# Dressing a Helix for a Greasy, Arginine-Lined Groove: A Case Study in Molecular Recognition

The target was a bacterial protein containing a DUF2383 domain, and the sequence used may be one domain of a longer chain.

Target sequence: MNRDDILDHLEKLIQLDVDATQAYDQAIKNVNEVVIKDKLVQFQADHRKHIDLLSAKVLELGGTPPELTSDFKGFLISGFTALRSLTGTKGALEAMESNERLTTSRYEEASRLDFPVDISAIVRANYAEEQRHLSFIREAIPTVRK

The binder was a 91-residue minibinder built from three helices.

Starting design: SSSSRAAAAFERFFDEIGDEVEELLEELFDARDDEEAFREVYRRIKSLLRRLIDAAEANGRERLAVAAEIFATFIDVVYNRQMREFRRRRR

Backbone model:
Amino acid sequence: MNRDDILDHLEKLIQLDVDATQAYDQAIKNVNEVVIKDKLVQFQADHRKHIDLLSAKVLELGGTPPELTSDFKGFLISGFTALRSLTGTKGALEAMESNERLTTSRYEEASRLDFPVDISAIVRANYAEEQRHLSFIREAIPTVRK
Amino acid sequence: SSSSRAAAAFERFFDEIGDEVEELLEELFDARDDEEAFREVYRRIKSLLRRLIDAAEANGRERLAVAAEIFATFIDVVYNRQMREFRRRRR
């Protein structure tokens, strides 16, 4: 991969993590179960860590990391997550399952790219965290009543 | 009870529509440089939101219906802004 290809892929991953943090803001507001809420807060922090790590690599390559406020996609995704979260914890978890499924899929695709070894290590570690998020959310959904 | 089954049926419908709308929001962003594709995805999102609003009203979910109407206006604001951008590019 050339430098511009690397930057393009990193930008797209950063955008996904930014979108996720905004969606988690909305989902967390509507979850009353303390254990579940604490896990969602932890998952949101993981996405912020992903943003920081990837942004540092963008800067090292002489690029400009995307702004933390997302474009219209993040605005609409967070607004729709708020809407789904009106049904309570189950709706919030289902919205985040959808978000993490997409993010996990995109990280899987990125993990197969021929990034430099340091970037590949970050992408693979982030992918593993996305898989853990998705697994927890999927297991939590059937334990929640409306 | 029939009330409990109706509530469960609505929640399943809402989740299915919700997943589809979230996929379409990604598609809408991906189509941001293709006016015809952008318009088509917009129309699909609006159609799903209408179905959601109607179902929410039919199931006594007035707060959810109002929230969905408000979200639909956010979609319209984004759409109109992007159409203006497409027109600017044609000059």
């Amino acid at each position: 991969m050339n430098r511009d290809d690397i930057l393009d892929h990193l930008e797209k991953l950063i955008q996904l993590d930014v979108d996720a943090t905004q969606a988690y803001d909305q989902a967390i507001k509507n979850v009353n179960e303390v254990v579940i809420k604490d896990k969602l807060v932890q998952f949101q922090a993981d996405h912020r860590k992903h943003i920081d790590l990837l942004s540092a690599k963008v800067l090292e390559l002489g690029g400009t990391p995307p702004e933390l406020t997302s474009d219209f996609k993040g605005f609409l995704i967070s607004g729709f997550t708020a809407l789904r979260s009106l049904t309570g914890t189950k709706g919030a978890l289902e919205a985040m399952e959808s978000n993490e499924r997409l993010t996990t899929s995109r990280y899987e695709e990125a993990s197969r790219l021929d990034f430099p070894v340091d970037i590949s290590a970050i992408v693979r570690a982030n992918y593993a965290e996305e898989q853990r998020h998705l697994s927890f959310i999927r297991e939590a959904i059937p334990t929640v009543r409306k | 009870s029939s009330s409990s089954r109706a509530a469960a049926a609505f929640e399943r419908f809402f989740d299915e529509i919700g997943d589809e709308v979230e996929e379409l929001l990604e598609e809408l962003f991906d189509a941001r440089d293709d006016e015809e594709a952008f318009r088509e995805v917009y129309r699909r999102i609006k159609s799903l939101l209408r179905r959601l609003i109607d179902a929410a009203e039919a199931n006594g979910r007035e707060r959810l219906a109002v929230a969905a109407e408000i979200f639909a206006t956010f979609i319209d604001v984004v759409y109109n802004r992007q159409m203006r951008e497409f027109r600017r590019r044609r000059r």

No laboratory measurements were made: the structures and all effects on binding described here were computed.

The site lay mostly on target helices. Its core was hydrophobic, with Phe75, Leu76, Ile77, Phe80, Leu83 and Leu86, and Phe72 extended it from a neighbouring loop. Charge surrounded this core: Arg84, Arg101, Arg106 and Lys73 were positive, while Glu94 was negative. Ser98 and Asn99 added polar groups.

In the starting model, the binder's helix 1 did most of the work. Its Leu25 packed against target Leu76 and Ile77, its Leu28 and Phe29 met target Phe72, and its Asp15 and Asp19 formed salt bridges with target Arg84. Helix 3 contributed Phe71, which covered target Leu76, Gly79 and Phe80. Each variant below was built on the current lead, meaning the best design up to that point.

## 1. Gly18Ser, Glu22Phe and Ile75Val

This variant combined two substitutions on helix 1, Gly18Ser and Glu22Phe, with Ile75Val on helix 3. The modelled interaction became much stronger, and the variant became the current lead. Glu22 had rested on target Phe80 and paired with Arg84; Phe22 instead packed against Ile77, Ser98, Asn99 and Leu102. Ser18 made fuller contact with Phe80 and Arg84 than glycine had, while Val75 touched Leu76 only lightly. A large aromatic side chain probably suited the hydrophobic part of this surface better than a charged one, but the three changes were not separated.

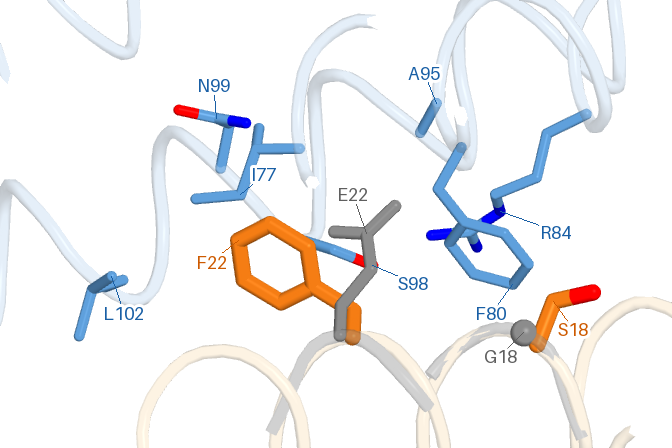
Glu22Phe and Gly18Ser near target residues Ile77, Phe80, Arg84, Ala95, Ser98, Asn99 and Leu102, with old side chains in gray, new ones in orange and target residues in blue. Each close-up shows one of several predicted models, with close polar atoms joined by dashes; the text counts only contacts that most of the models share.

## 2. Ala67Gly

Ala67Gly trimmed a side chain on helix 3. The predicted interaction was essentially unchanged, so the lead stayed as it was. Ala67 had made only light contact with target Leu83 and Leu86, and Gly67 kept a faint contact with Leu83 alone. Removing a single methyl group from the edge of the interface probably cost little because it had contributed little.

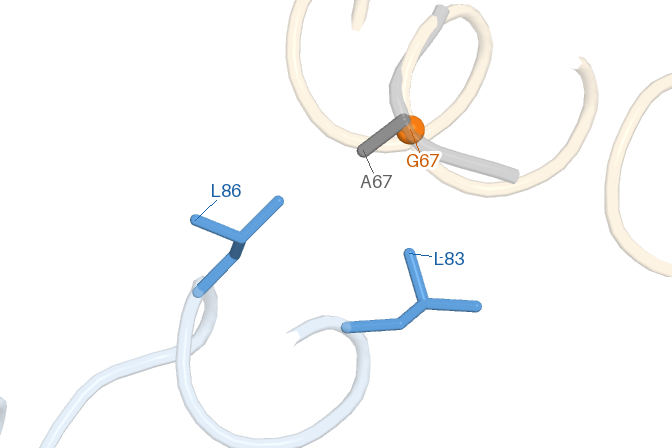
Ala67Gly beside target residues Leu83 and Leu86.

## 3. Phe29Trp

Near the end of helix 1, Phe29Trp exchanged one aromatic residue for a larger one. The modelled interaction became much weaker, and the substitution was not kept. Contacts at the position itself do not explain this, since both side chains packed against target Asp71, Phe72 and Lys73. The differences lay elsewhere: binder Glu23 lost its salt bridge with target Arg101, and Phe22 lost Leu102. The bulkier ring may have disturbed how the rest of the helix settled.

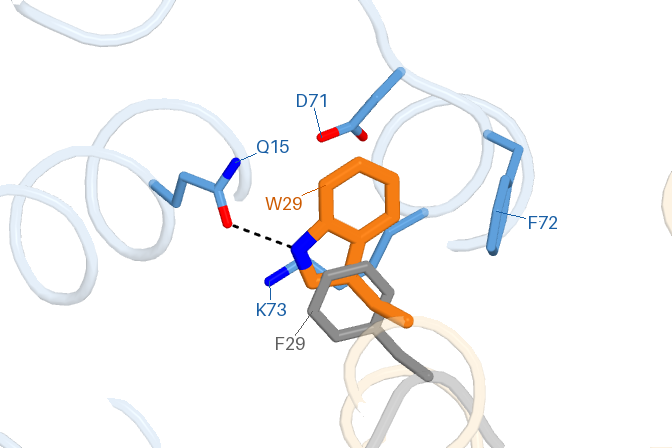
Phe29Trp with target residues Gln15, Asp71, Phe72 and Lys73.

## 4. Glu23Lys

Glu23Lys reversed the charge at a helix 1 position facing target Arg101. The computed interaction weakened greatly, and Glu23 was retained. Glutamate had formed a salt bridge with Arg101, whereas the lysine settled against no target residue. Because this was the only change, the result can be assigned to it, and the likely reason is simple: a positive side chain is poorly suited to a spot beside a positive arginine.

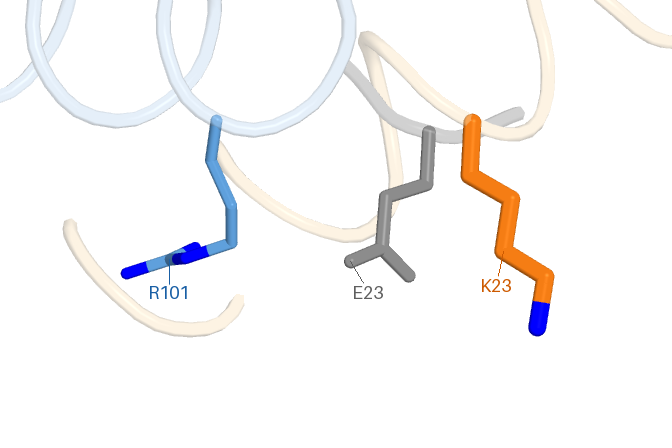
Glu23Lys and target residue Arg101.

## 5. Phe22Ala, Glu26Ala and Val78Ile

Two helix 1 side chains were cut back, by Phe22Ala and Glu26Ala, and Val78Ile enlarged one on helix 3. The predicted interaction fell sharply, leaving the lead in place. Phe22 had covered target Ile77, Ser98, Asn99 and Leu102; Ala22 reached only Phe80. Glu26 had formed salt bridges with Lys73 and Arg106, while Ala26 made only slight contact with Lys73 and Leu102. Ile78 kept Phe72 and Leu76 but lost Phe75. Alanine was probably too small to fill the space at position 22, though the shares of the three changes cannot be divided.

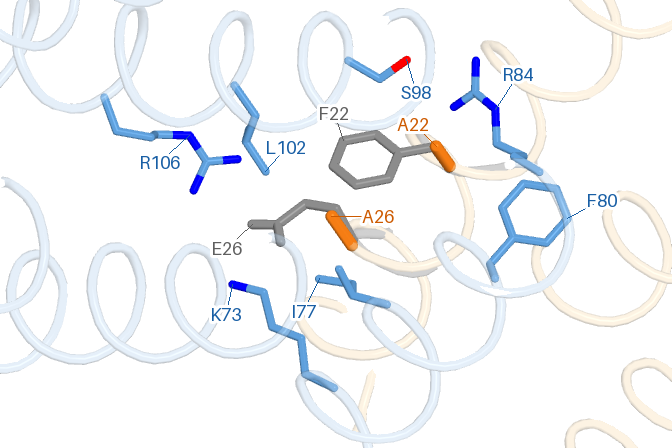
Phe22Ala and Glu26Ala among target residues Lys73, Ile77, Phe80, Arg84, Ser98, Leu102 and Arg106.

## 6. Phe22Arg, Leu28Glu and Ala67Tyr

Here Phe22Arg and Leu28Glu put charges on helix 1, and Ala67Tyr added an aromatic ring to helix 3. The modelled interaction was much weaker, and none of the three was carried forward. The binder also shifted on the target. Arg22 kept only a slight touch on Ser98, and Glu28 lost the contact Leu28 had made with Phe72. Tyr67 did pack more fully against Leu83 and Leu86. That gain apparently could not offset charged groups replacing hydrophobic ones at two contact positions, although the bundle leaves this an inference.

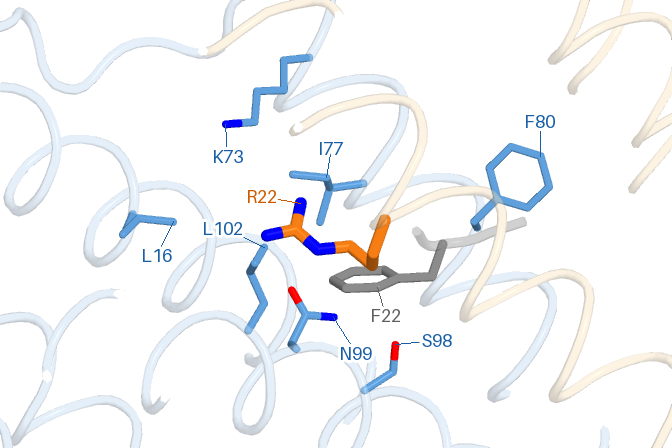
Phe22Arg near target residues Leu16, Lys73, Ile77, Phe80, Ser98, Asn99 and Leu102.

## 7. Glu26Val, Phe29Tyr and Phe71Leu

This variant joined Glu26Val and Phe29Tyr on helix 1 with Phe71Leu on helix 3. Its predicted interaction roughly matched the lead's, and the lead was not replaced. Val26 gave up the salt bridges to target Lys73 and Arg106 but still packed against Leu102. Tyr29 kept all of Phe29's contacts, whereas Leu71 held only Gly79 out of Leu76, Gly79 and Phe80. Binder Asp19 lost Ser98 and Arg101, while Asp30 gained a salt bridge with Arg106. Gains and losses may have balanced, so no single substitution can be called neutral.

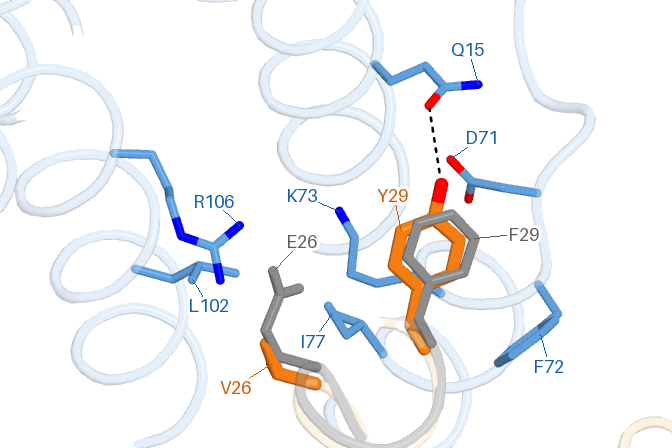
Phe29Tyr and Glu26Val with target residues Gln15, Asp71, Phe72, Lys73, Ile77, Leu102 and Arg106.

## 8. Val75Ser

Val75Ser placed a small polar side chain on helix 3. The modelled interaction became stronger, and Ser75 entered the current lead. The local contacts were slight both before and after: valine had grazed target Leu76, and serine lightly touched Phe72, Phe75 and Leu76. They do not account for the improvement. Larger differences appeared on helix 1, where binder Glu11 gained a salt bridge with Arg84 and both Phe14 and Ile17 packed against Phe80. How position 75 would bring these about is unclear.

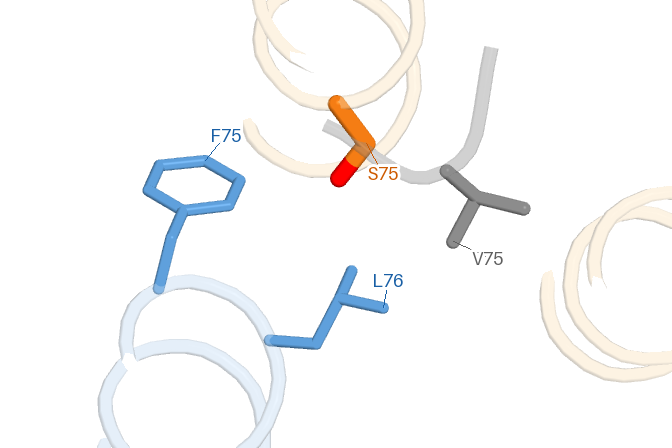
Val75Ser with target residues Phe75 and Leu76.

## 9. Phe29Trp

Phe29Trp was now tested on the new lead. This time the computed interaction was about the same, and Phe29 remained. In this lead, phenylalanine packed against target Gln15 and Lys73; tryptophan kept both and added Pro66. The wider ring probably found extra surface, but with no predicted benefit. The same substitution had looked very unfavourable on the earlier lead, so its effect depended on the surrounding interface.

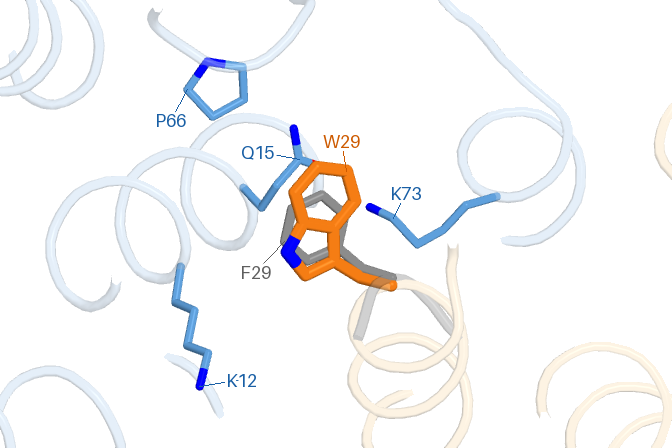
Phe29Trp near target residues Lys12, Gln15, Pro66 and Lys73.

## 10. Val21Asn, Glu23Asp and Phe71Leu

Val21Asn and Glu23Asp altered helix 1, while Phe71Leu shortened a helix 3 side chain. The predicted interaction became much weaker, and the lead was unchanged. Asn21 still packed against target Phe80, as Val21 had. Asp23 lost the faint contact Glu23 had made with Leu102. Leu71 gave up Leu76 and Phe80 but gained Leu83. Elsewhere, binder Ser18 lost a hydrogen bond to Ser98, and Phe22 lost Phe80. Polar asparagine was probably a poorer partner for an aromatic ring than valine, but the joint test cannot show how much that mattered.

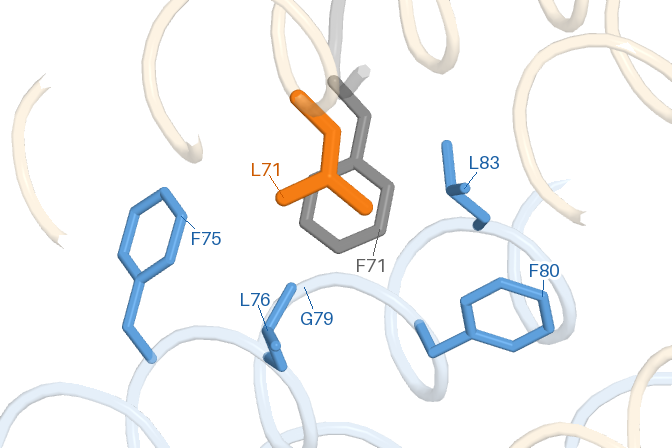
Phe71Leu and target residues Phe75, Leu76, Gly79, Phe80 and Leu83.

## 11. Phe74Asp

Phe74Asp replaced an aromatic side chain on helix 3 with a small acidic one. The modelled interaction barely changed, and Phe74 stayed in the lead. Phenylalanine had packed against target Phe75; aspartate only brushed it. Binder Leu64 gained a contact with Leu86, while Asp15 lost one with Glu94. The contact between the two phenylalanines was probably not essential to the prediction.

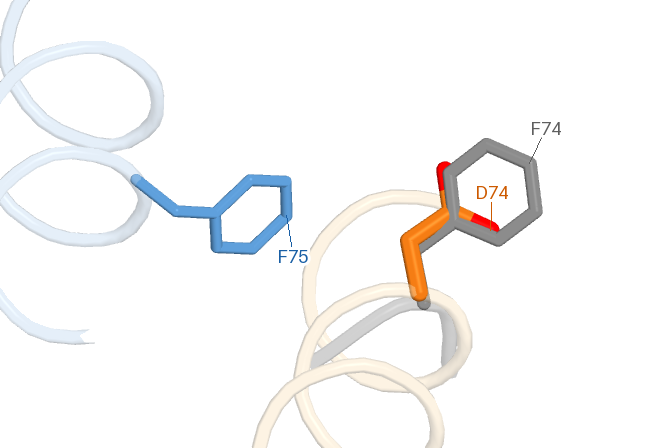
Phe74Asp beside target residue Phe75.

## 12. Glu26Val, Phe29Trp and Phe74Asp

Glu26Val and Phe29Trp on helix 1 were combined with Phe74Asp on helix 3. The predicted interaction grew stronger, and all three substitutions joined the current lead. The binder shifted on the target. Val26 gave up Glu26's salt bridge with Arg106 but kept Leu102, a suitable partner for a hydrophobic side chain. Trp29 packed against Asp71, Phe72 and Lys73, while Asp74 made only slight contact with Phe75. On helix 1, Phe22 regained Ile77 and Ser18 regained Arg84. Phe29Trp and Phe74Asp had each been neutral alone on this same lead, so the gain came from Val26 or from the combination; the tests do not say which.

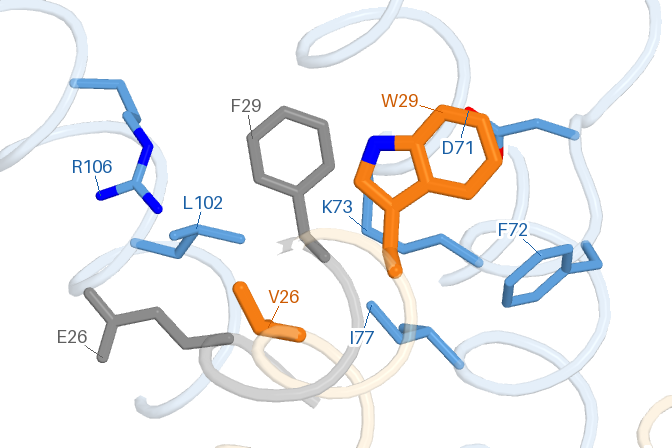
Glu26Val and Phe29Trp, with the old binder laid onto the new pose, near target residues Asp71, Phe72, Lys73, Ile77, Leu102 and Arg106.

## 13. Phe22His, Leu64Val and Ala67Val

Phe22His on helix 1 was tested with Leu64Val and Ala67Val on helix 3. The modelled interaction weakened greatly, and the lead was kept. His22 packed against target Arg101 and Leu102 but lost Ile77, Ser98 and Asn99. Val64 exchanged Thr87 for Leu86, and Val67 packed more fully than alanine against Leu83 and Leu86. Histidine, smaller and more polar than phenylalanine, was probably a poorer match for the hydrophobic surface, though it was not tested alone.

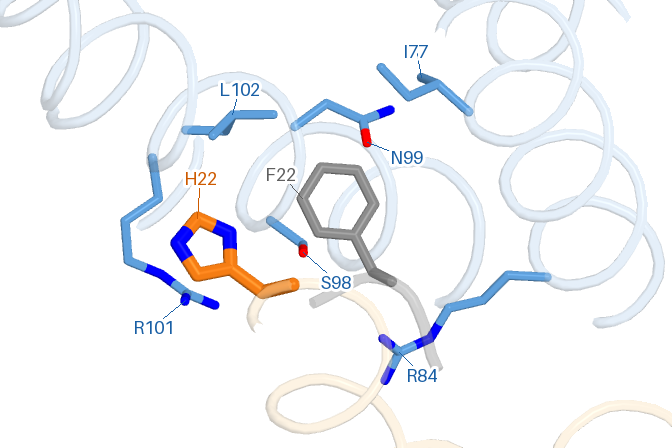
Phe22His with target residues Ile77, Arg84, Ser98, Asn99, Arg101 and Leu102.

## 14. Ser18Asn, Arg61Ile and Phe71Tyr

This variant carried Ser18Asn on helix 1, Arg61Ile in a loop and Phe71Tyr on helix 3. The computed interaction was much weaker, and the lead stood. Asn18 gained a hydrogen bond to target Ser98 but lost its contact with Arg84. Tyr71 gained a hydrogen bond to the backbone of Leu76 and still covered Gly79, while Ile61 lost a slight touch on Thr87. Meanwhile, binder Asp19 lost both Ser98 and its salt bridge with Arg101. The new hydrogen bonds probably did not repay that loss.

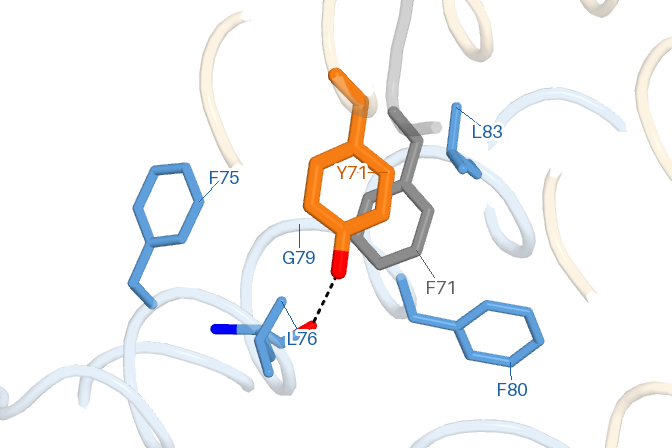
Phe71Tyr among target residues Phe75, Leu76, Gly79, Phe80 and Leu83.

## 15. Asp19Glu, Phe22Leu and Arg32Glu

Asp19Glu and Phe22Leu changed helix 1, and Arg32Glu reversed a charge in the following loop. The predicted interaction dropped substantially, so nothing was carried forward. Glu19 kept the salt bridge with target Arg101 but lost the hydrogen bond to Ser98 and came near Glu97, a like charge. Leu22 retained only Ser98 from Phe22's broad set of contacts. Glu32 exchanged packing on Phe72 for a salt bridge with Lys12. Leucine's smaller, non-aromatic side chain probably covered less of the surface, but three changes share the result.

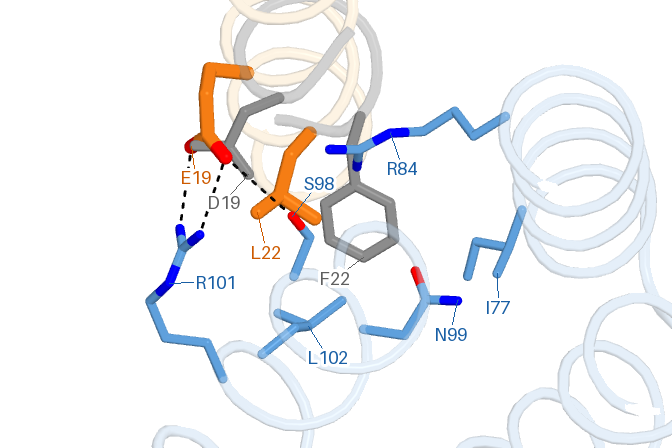
Phe22Leu and Asp19Glu near target residues Ile77, Arg84, Ser98, Asn99, Arg101 and Leu102.

## 16. Ser18Val

Ser18Val replaced a small polar side chain on helix 1 with a hydrophobic one. The modelled interaction became much weaker, and Ser18 was kept. Valine packed against target Phe80 and Arg84 just as serine had, so the direct contacts do not explain the result. Nearby, however, binder Asp19 lost its hydrogen bond to Ser98 and its salt bridge with Arg101. Valine's extra bulk may have disturbed that neighbouring polar network.

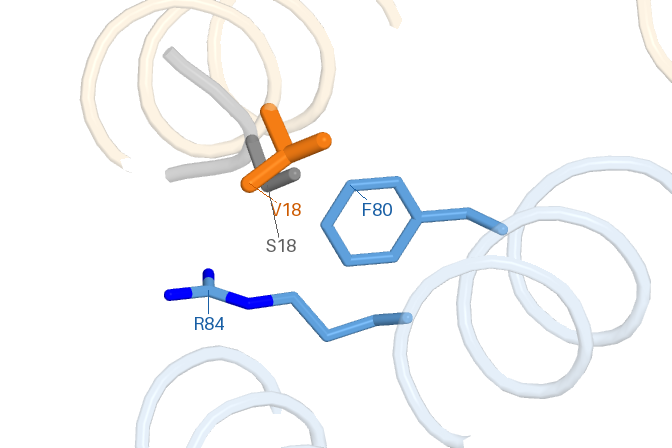
Ser18Val beside target residues Phe80 and Arg84.

## What this target wants from a binder

The best design overall was the lead established by Glu26Val, Phe29Trp and Phe74Asp, which also carried Ser18, Phe22 and Ser75. Its predicted interaction was much stronger than that of the starting design.

Final design: SSSSRAAAAFERFFDEISDEVFELLVELWDARDDEEAFREVYRRIKSLLRRLIDAAEANGRERLAVAAEIFATDSDVVYNRQMREFRRRRR

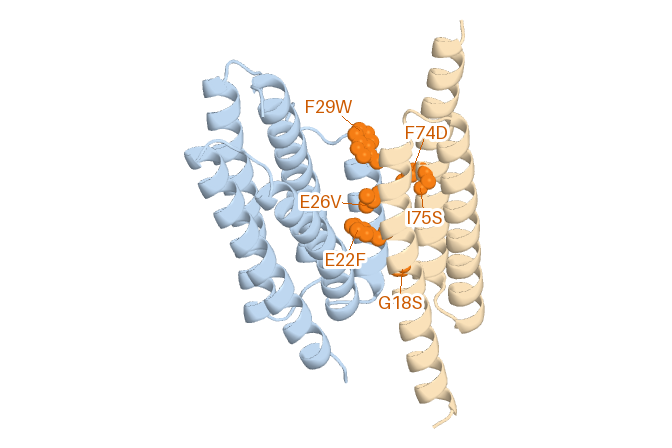
The whole final complex, with the target in pale blue, the binder in pale orange and the side chains that differ from the start shown as orange spheres.

The predictions favor a helix 1 that presents a hydrophobic face flanked by acidic residues. Position 22 appears to want phenylalanine, which reaches target Ile77, Ser98, Asn99 and Leu102. Alanine, arginine, histidine and leucine all accompanied much weaker predictions, though always alongside other changes. Leu25 and Leu28 supply further hydrophobic contact, the latter on Phe72.

Around that face, Asp15, Asp19 and Glu23 answer target Arg84 and Arg101. Lysine at position 23 was clearly unfavourable by itself. Position 18 favors serine: valine alone was much worse, while asparagine failed only as part of a set.

Other positions are more forgiving or less certain. Valine at position 26 was compatible with the best prediction despite losing a salt bridge. Position 29 accepts aromatic residues, but tryptophan's effect ranged from harmful to neutral, depending on context. On helix 3, Phe71 covers Leu76, Gly79 and Phe80; its replacements gave mixed results, always in combination. Serine at position 75 was favored over valine for reasons the contacts leave open, and aspartate was tolerated at position 74.

The predictions therefore favor keeping a broad aromatic at position 22, acids facing the arginines and a small polar residue at position 18. They advise against positive charge facing Arg101, and against assuming that an added contact or hydrogen bond will improve the whole interface.